# Designing a nanobody against a Pontibacter RelE/ParE family toxin

The target is a type II toxin-antitoxin system RelE/ParE family toxin from Pontibacter, or possibly one domain of it.

Target sequence: MQLGQKEVIWSQKASDEYLATLSYVLEEWGDSAADKFETTIQMQIQRIAQNPQQFPVVSKSKNVRRCVATPHNSLFFRETETQIQILTCFDNRQNPDKLEL

Starting nanobody, numbered sequentially: QVQLVESGGGLVQAGGSLRLSCAASGYTFSIKTYGWFRQAPGKEREGVAAMNILVGATLYADSVKGRFTISRDKGKNTVYLQMDSLKPEDTATYYCAAIKYSISFDNFDHWGQGTQVTVSS

Folding the sequences together gives this model.
Amino acid sequence: MQLGQKEVIWSQKASDEYLATLSYVLEEWGDSAADKFETTIQMQIQRIAQNPQQFPVVSKSKNVRRCVATPHNSLFFRETETQIQILTCFDNRQNPDKLEL
Amino acid sequence: QVQLVESGGGLVQAGGSLRLSCAASGYTFSIKTYGWFRQAPGKEREGVAAMNILVGATLYADSVKGRFTISRDKGKNTVYLQMDSLKPEDTATYYCAAIKYSISFDNFDHWGQGTQVTVSS
């Protein structure tokens, strides 16, 4: 059991974004790439849960941190007293104006 | 082979709540997505909710967002559908389904036999 890990909860927005990205990877690059993408995201979720403070704060007022999870995707998350909340799974190549926290 | 068995269906008044369970057994190690589907008599089967059990991401039909919640008990290898604020339009046979990947409600490979939910007005 990992010391001090909080439950990880995905917002609906983050879930929709993740599934859209997984669909793109599967269609363009096939099952092996999709498996690697999912495994990479799972590993980054574990890093976030183990030590959320290792990731830089990108909004202090909203208590949001950013994990650059893959070269092309970032997880934006918030730590509360009881939870890690995944707020968006953002494609880093998108227009930054589309980022909503 | 994967076996899926639904339970928890029944008759409930509009506005009420019901929790469906799906017990999964057999060769489940490659399954990464579980889903709930429903089919009313004379209608096409439609997706209701799905969950990627590896990372926790979920998908919901617009008609149930905010009312239904998919969840999982990893210790019991059981997937749940919590149905709140039920409407007569939710009356259907509800099916549990599973697949390695799902990015939509299409192409699920494994299906349960279904459980009946009836919502009276």
């Amino acid at each position: 059991m990992q010391l001090g890990q909080k439950e990880v909860i995905w917002s609906q927005k983050a879930s929709d974004e993740y599934l859209a990205t997984l669909s793109y990877v599967l269609e363009e690059w096939g099952d092996s790439a999709a498996d690697k993408f999912e495994t990479t995201i799972q590993m980054q979720i574990q890093r976030i849960a183990q030590n959320p403070q290792q990731f830089p704060v990108v909004s202090k007022s909203k208590n949001v941190r950013r994990c650059v999870a893959t070269p092309h995707n970032s997880l934006f998350f918030r730590e509360t007293e009881t939870q890690i909340q995944i707020l968006t799974c953002f494609d880093n190549r998108q227009n930054p104006d589309k980022l909503e926290l | 082979q994967v076996q899926l068995v639904e339970s928890g269906g029944g008759l409930v008044q509009a506005g009420g709540s019901l929790r469906l369970s799906c017990a999964a057994s057999g060769y489940t190690f490659s399954i990464k997505t579980y889903g709930w589907f429903r089919q009313a008599p004379g209608k096409e089967r439609e997706g209701v909710a799905a969950m990627n059990i590896l990372v926790g991401a979920t998908l919901y039909a617009d008609s149930v967002k905010g009312r239904f919640t998919i969840s999982r008990d990893k210790g019991k290898n059981t997937v749940y559908l919590q149905m709140d604020s039920l409407k007569p339009e939710d009356t259907a046979t509800y099916y549990c389904a599973a697949i390695k990947y799902s990015i939509s409600f299409d192409n699920f490979d494994h299906w349960g036999q279904g459980t009946q939910v009836t919502v009276s007005s």

All structures and binding changes here are computed predictions, not measurements.

## CDR2, CDR3 and the target's helices

Is predicted binding worse or better with the nanobody swaps Thr58 to Ser and Ile103 to Thr? Thr58 makes backbone hydrogen bonds with the target's Gln12 and Ser15, and Ile103 rests against its Leu22 and Ser23.

Better, so this variant becomes the parent, the design that further swaps build on. Ser58 keeps the Ser15 bond, Thr103 adds the target's Leu19, and the nanobody's Lys100 trades a salt bridge with Asp35 for one with Asp31. Threonine may suit this partly polar patch, though neither swap is tested alone.

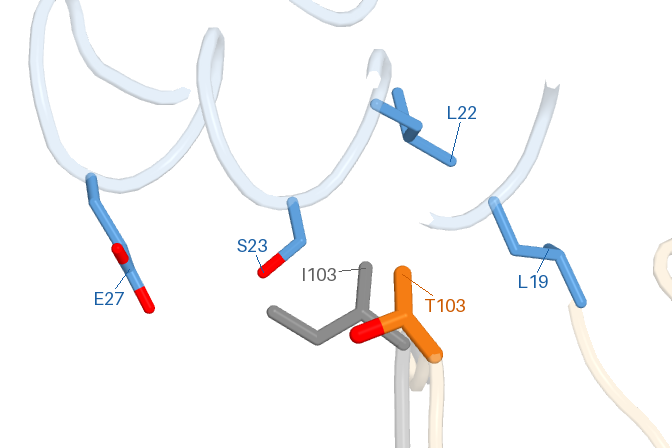
Ile103 to Thr near the target's Leu19, Leu22 and Ser23, with the old side chain gray, the new one orange and target residues blue. Dashes in these pictures mark polar contacts in a single prediction; only those that persist from model to model count as bonds in the text.

Briefly, what do Gly56 to Ile, Leu59 to Ile and Tyr101 to Ser do to predicted binding? Gly56 and Leu59 graze the target's Trp10 and Leu19, respectively. Tyr101 contacts its Leu22, Leu26, Ala34 and Glu38 and hydrogen-bonds to Asp35.

They impair it greatly, leaving no reliable placement. Serine is probably too short to cover the tyrosine's contacts, but the other swaps may contribute.

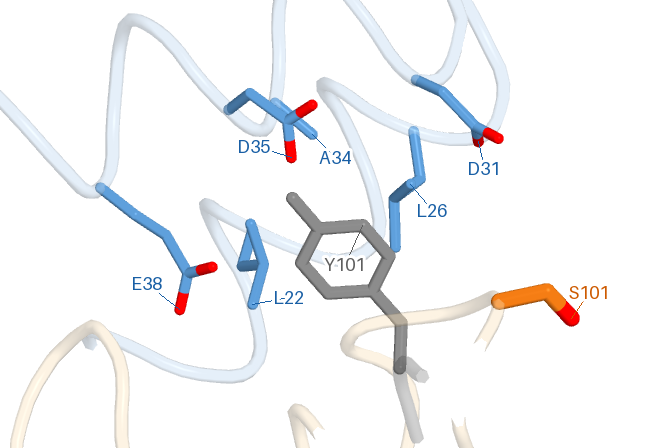
Tyr101 to Ser, overlaid on the parent's pose, near the target's Leu22, Ala34, Asp35 and Glu38.

Could Val55 to Met with Ser58 to Ile give the target a stronger partner? Val55 makes a backbone hydrogen bond with the target's Trp10 and nestles among Trp10, Tyr18, Ile41 and Gln42, while Ser58 bonds to Ser15.

No, a much weaker one is predicted, with an uncertain pose. Both side chains grow and may crowd backbone bonds that need a close approach.

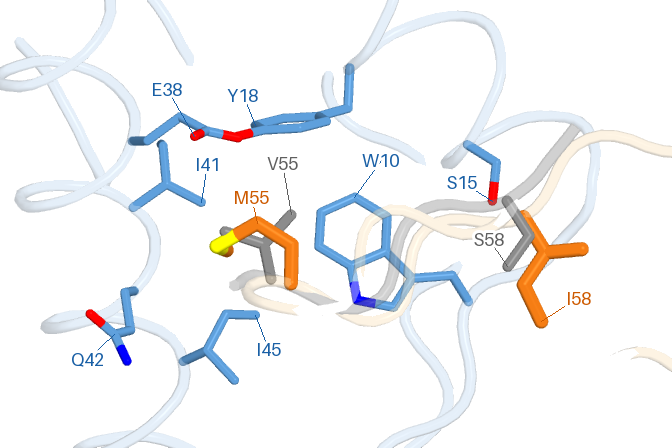
Val55 to Met and Ser58 to Ile near the target's Trp10, Ser15, Tyr18 and Ile41.

Does a variant with Val55 to Phe, Lys100 to Asn and Thr103 to Met retain less affinity than the parent? Val55 occupies the target's Trp10 pocket, Lys100 pairs with its Asp31, and Thr103 meets Leu19, Leu22 and Ser23.

Yes, far less is predicted, and the complex is unresolved. Asparagine cannot form a salt bridge, and phenylalanine may overfill the pocket.

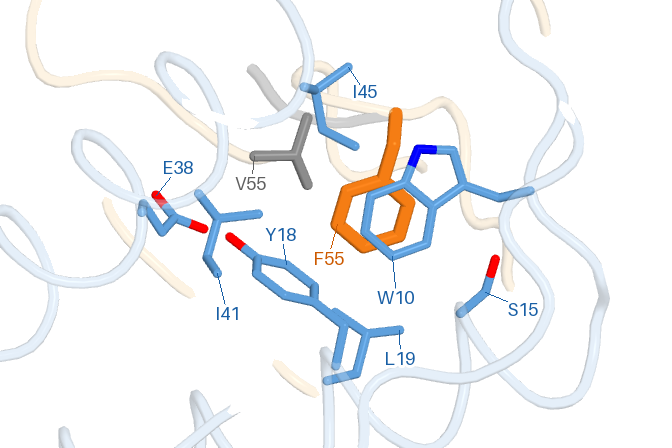
Val55 to Phe near the target's Trp10, Tyr18 and Ile41.

Is modelled binding worse or better with Gly56 to Val, Ser58 to Glu and Thr103 to Arg? The old residues lie by the target's Trp10, Ser15 and Leu22, respectively.

Much worse, without a dependable pose. Long, charged side chains may fit poorly where small, neutral ones sit close to the helix.

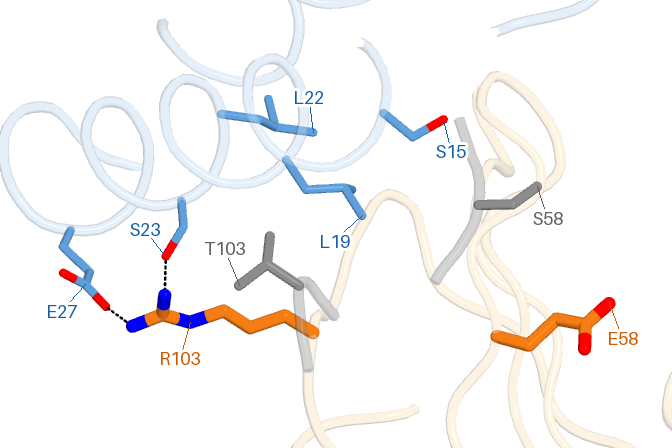
Thr103 to Arg and Ser58 to Glu near the target's Ser15, Leu19, Leu22 and Ser23.

## CDR2 around the target's Trp10

What does Ala57 to Phe alone do to computed binding? This CDR2 alanine touches the target's Trp10, Ser15, Tyr18 and Leu19.

It impairs it, and the nanobody's position becomes uncertain. A methyl group already reaches four neighbors, so there is probably no room for a ring.

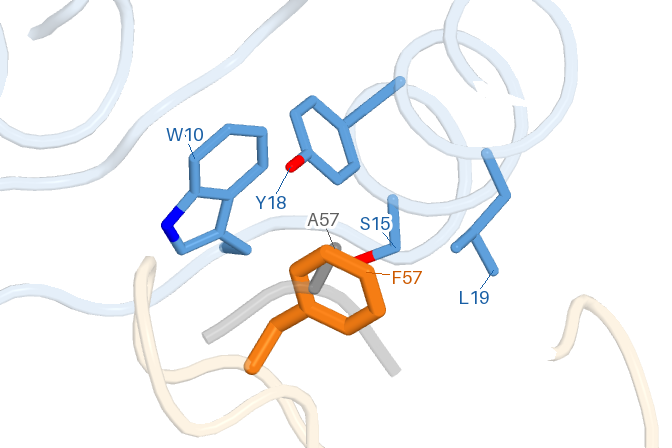
Ala57 to Phe among the target's Trp10, Ser15, Tyr18 and Leu19.

Would Val55 to Ile, Gly56 to Glu and Leu59 to Ile make a stronger partner? Val55 sits in the target's Trp10 pocket, while Gly56 and Leu59 only brush the surface.

No, a weaker one is expected. Ile55 gains the target's Ser15 but loses Ile41, Gln42 and the Trp10 backbone bond. Glu56 finds no steady partner, and Ile59 still skims Leu19. Ala57 also loses the target's Trp10 and Tyr18, suggesting that the loop sits less snugly.

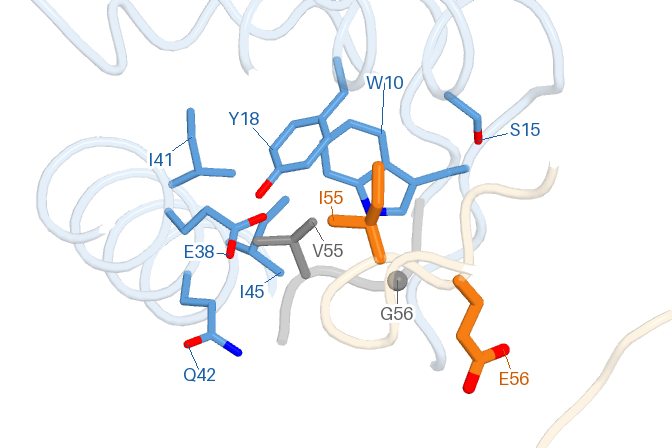
Val55 to Ile and Gly56 to Glu near the target's Trp10, Ser15, Tyr18 and Ile41.

Does the variant with Gly56 to Arg and Leu59 to Trp retain less affinity? The old residues make only glancing contact with the target's Trp10 and Leu19.

Yes, far less in the prediction, with no settled pose. Light contact need not mean spare room, and glycine may permit a backbone turn that other residues resist.

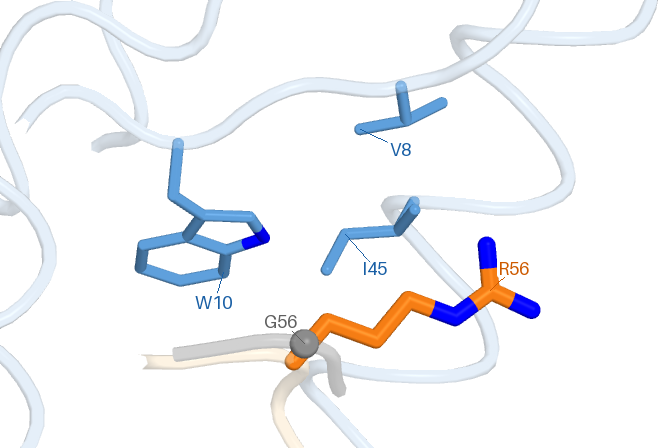
Gly56 to Arg, overlaid on the parent's pose, near the target's Val8, Trp10 and Ile45.

## The target's acidic patch and its neighbors

Is predicted binding worse or better with Tyr101 to Arg? This CDR3 tyrosine lies across the target's Leu22, Leu26, Ala34 and Glu38 and hydrogen-bonds to Asp35.

Far better, and this variant becomes the parent. Arg101 forms salt bridges with the target's Asp31, Asp35 and Glu38, bonds to the Asp31 backbone and still touches Leu22. Its broad, positive tip likely suits these clustered acids, while its stem preserves some nonpolar contact.

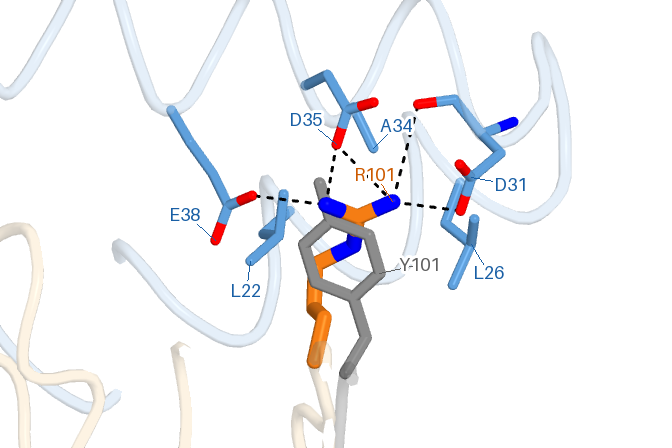
Tyr101 to Arg near the target's Leu22, Asp31, Asp35 and Glu38.

And Asn52 to Lys, what does that do to modelled binding? Asn52, in CDR2, hydrogen-bonds to the target's Glu38.

It impairs it sharply. Lys52 makes a salt bridge with Glu38, but the nanobody's Lys32 loses its own, and Arg101 loses packing against Leu22 and Glu38. The extra charge seems to compete for an acid that already has partners.

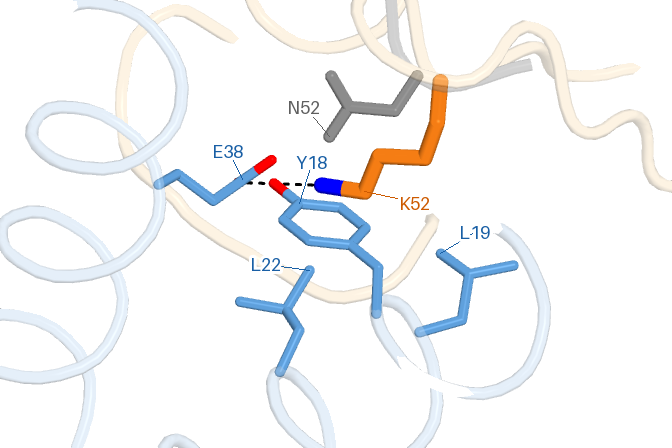
Asn52 to Lys near the target's Tyr18, Leu19, Leu22 and Glu38.

Do Gly56 to Trp, Leu59 to Met and Lys100 to Phe give the target a stronger partner? Gly56 skims the target's Trp10, Leu59 skims Gln12 and Leu19, and Lys100 pairs with Asp31.

No, a far weaker one is computed, with no trustworthy pose. Losing the salt bridge and adding bulk at 56 are both plausible causes.

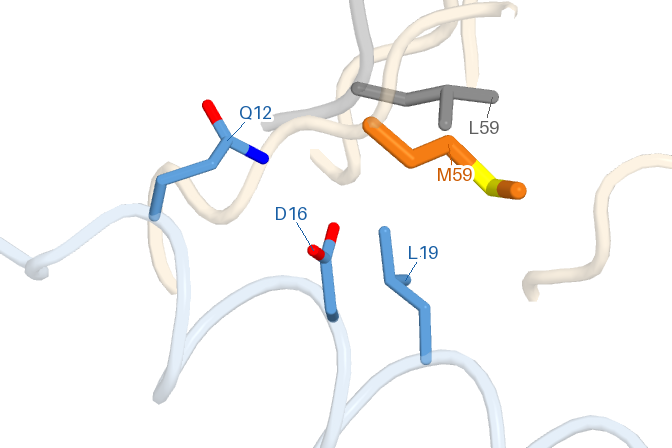
Leu59 to Met near the target's Gln12, Asp16 and Leu19.

Does a variant with Val55 to Leu and Arg101 to His retain less affinity? Val55 fills the target's Trp10 pocket, and Arg101 bridges its three acids.

Yes, much less is predicted. Leu55 keeps valine's contacts, but His101 replaces the salt bridges with hydrogen bonds to Asp31 and Asp35 and loses Leu22. That points toward the shorter, mostly neutral histidine without proving leucine harmless.

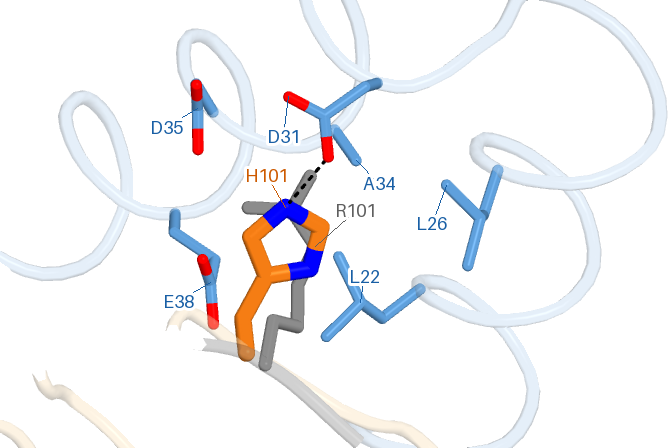
Arg101 to His near the target's Leu22, Asp31, Asp35 and Glu38.

## Across the three loops

Is computed binding worse or better with Gly56 to Tyr, Leu59 to Pro and Thr103 to Ser? The first two lightly touch the target, while Thr103 lies against its Leu19, Leu22 and Ser23.

Much worse, and the pose shifts. Tyr56 only grazes the target's Trp10, Pro59 has no lasting contact, and Ser103 hydrogen-bonds to Ser23 but loses Leu22. Proline may distort CDR2, and serine lacks threonine's methyl group for packing.

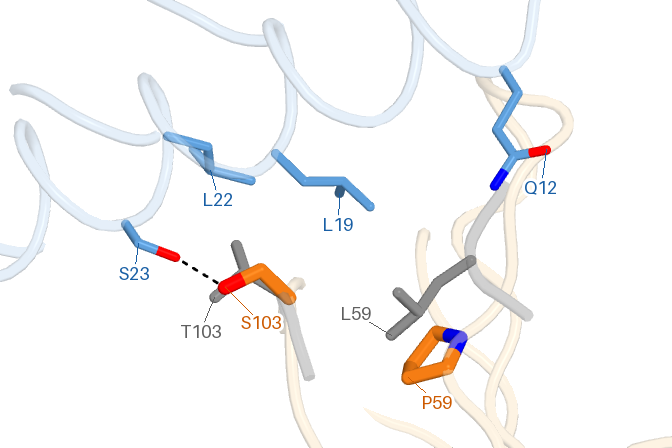
Thr103 to Ser and Leu59 to Pro near the target's Gln12, Leu19, Leu22 and Ser23.

In short, how do Val55 to Tyr and Arg101 to Met affect predicted binding? These positions engage the target's Trp10 pocket and acidic patch, respectively.

They impair it severely, and no clear pose emerges. Methionine offers the acids no charge, and tyrosine may be too large for the pocket.

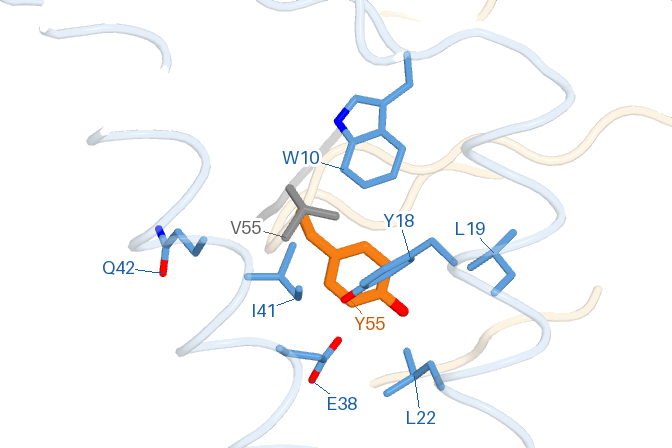
Val55 to Tyr, overlaid on the parent's pose, near the target's Trp10, Tyr18, Ile41 and Gln42.

Might Gly56 to Leu with Thr103 to Leu make a stronger partner? Gly56 brushes the target's Trp10, and Thr103 contacts Leu19, Leu22 and Ser23.

No, a much weaker one is expected. Leu56 reaches the target's Val8, while Leu103 keeps Leu22 and Ser23 but loses Leu19. These modest contact changes do not explain so large a drop.

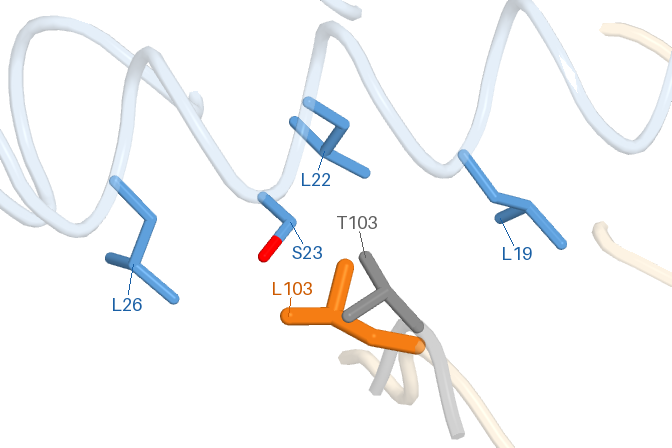
Thr103 to Leu near the target's Leu19, Leu22, Ser23 and Leu26.

Does the variant with Lys32 to Arg, Asn52 to Val and Ser104 to Thr retain less affinity? Lys32, in CDR1, bridges the target's Asp35 and Glu38, Asn52 bonds to Glu38, and Ser104 has no steady contact.

No, it is predicted to hold more, and it becomes the parent. Arg32 keeps both salt bridges, Val52 meets the target's Leu19, and Thr104 stays clear. Valine may add nonpolar contact while leaving Glu38 to the arginines, but no swap can be credited alone.

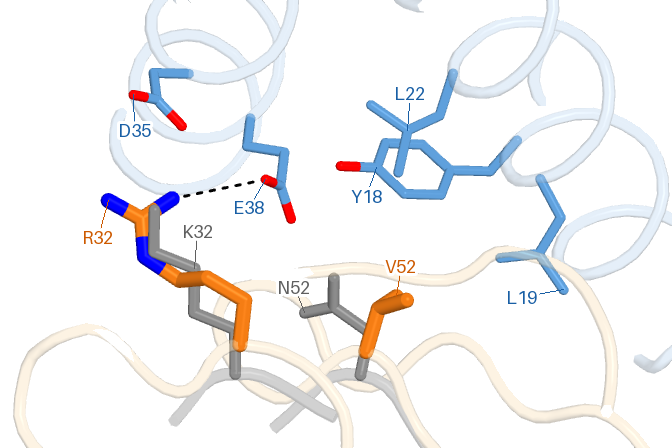
Lys32 to Arg and Asn52 to Val near the target's Leu19, Asp35 and Glu38.

Is modelled binding worse or better with Leu54 to Gly, Ala57 to Gly and Ser58 to Ala? Leu54 leans on the target's Glu38 and Gln42, Ala57 on Trp10, Ser15 and Tyr18, and Ser58 makes backbone bonds with Gln12 and Ser15.

Far worse, with no reliable placement. Trimming these side chains probably removes packing and loosens CDR2.

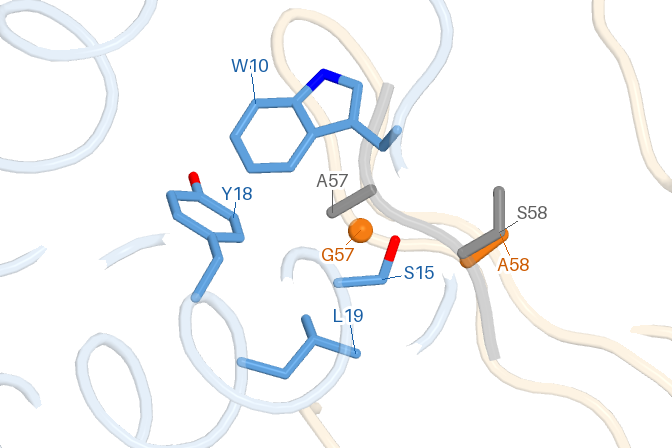
Ala57 to Gly and Ser58 to Ala near the target's Trp10, Ser15, Tyr18 and Leu19.

## What the target wants

The best design carries Lys32 to Arg, Asn52 to Val, Thr58 to Ser, Tyr101 to Arg, Ile103 to Thr and Ser104 to Thr. It is predicted to bind far better than the start, with a confidently modelled interface.

Final sequence: QVQLVESGGGLVQAGGSLRLSCAASGYTFSIRTYGWFRQAPGKEREGVAAMVILVGASLYADSVKGRFTISRDKGKNTVYLQMDSLKPEDTATYYCAAIKRSTTFDNFDHWGQGTQVTVSS

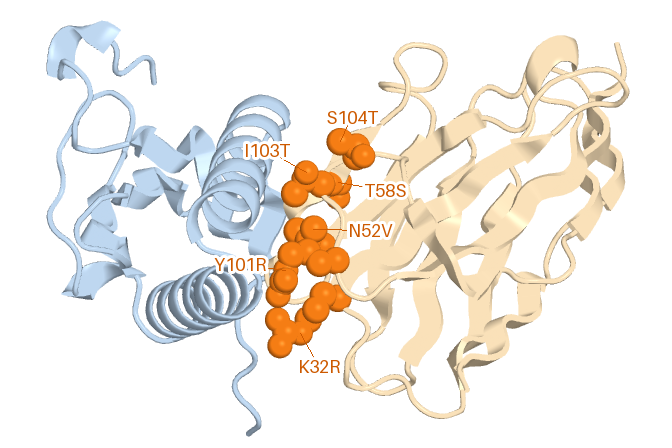
The final complex, with the target pale blue, the nanobody pale orange and side chains that differ from the start as orange spheres.

The predictions favor positive side chains at nanobody positions 32, 100 and 101, facing the target's Asp31, Asp35 and Glu38. Arginine at 101 is the best-supported single gain.

They also favor a close-fitting CDR2: nonpolar Val52 and Leu54, Val55 in the Trp10 pocket, small Ala57, and Ser58 with its backbone bonds. Compact Thr103 suits the target's Leu19, Leu22 and Ser23.

The predictions argue against lysine at 52, a bulky ring at 57 and losing the charge at 100 or 101. Every variant that enlarges Val55 or replaces Gly56 also fares worse, though always alongside other swaps.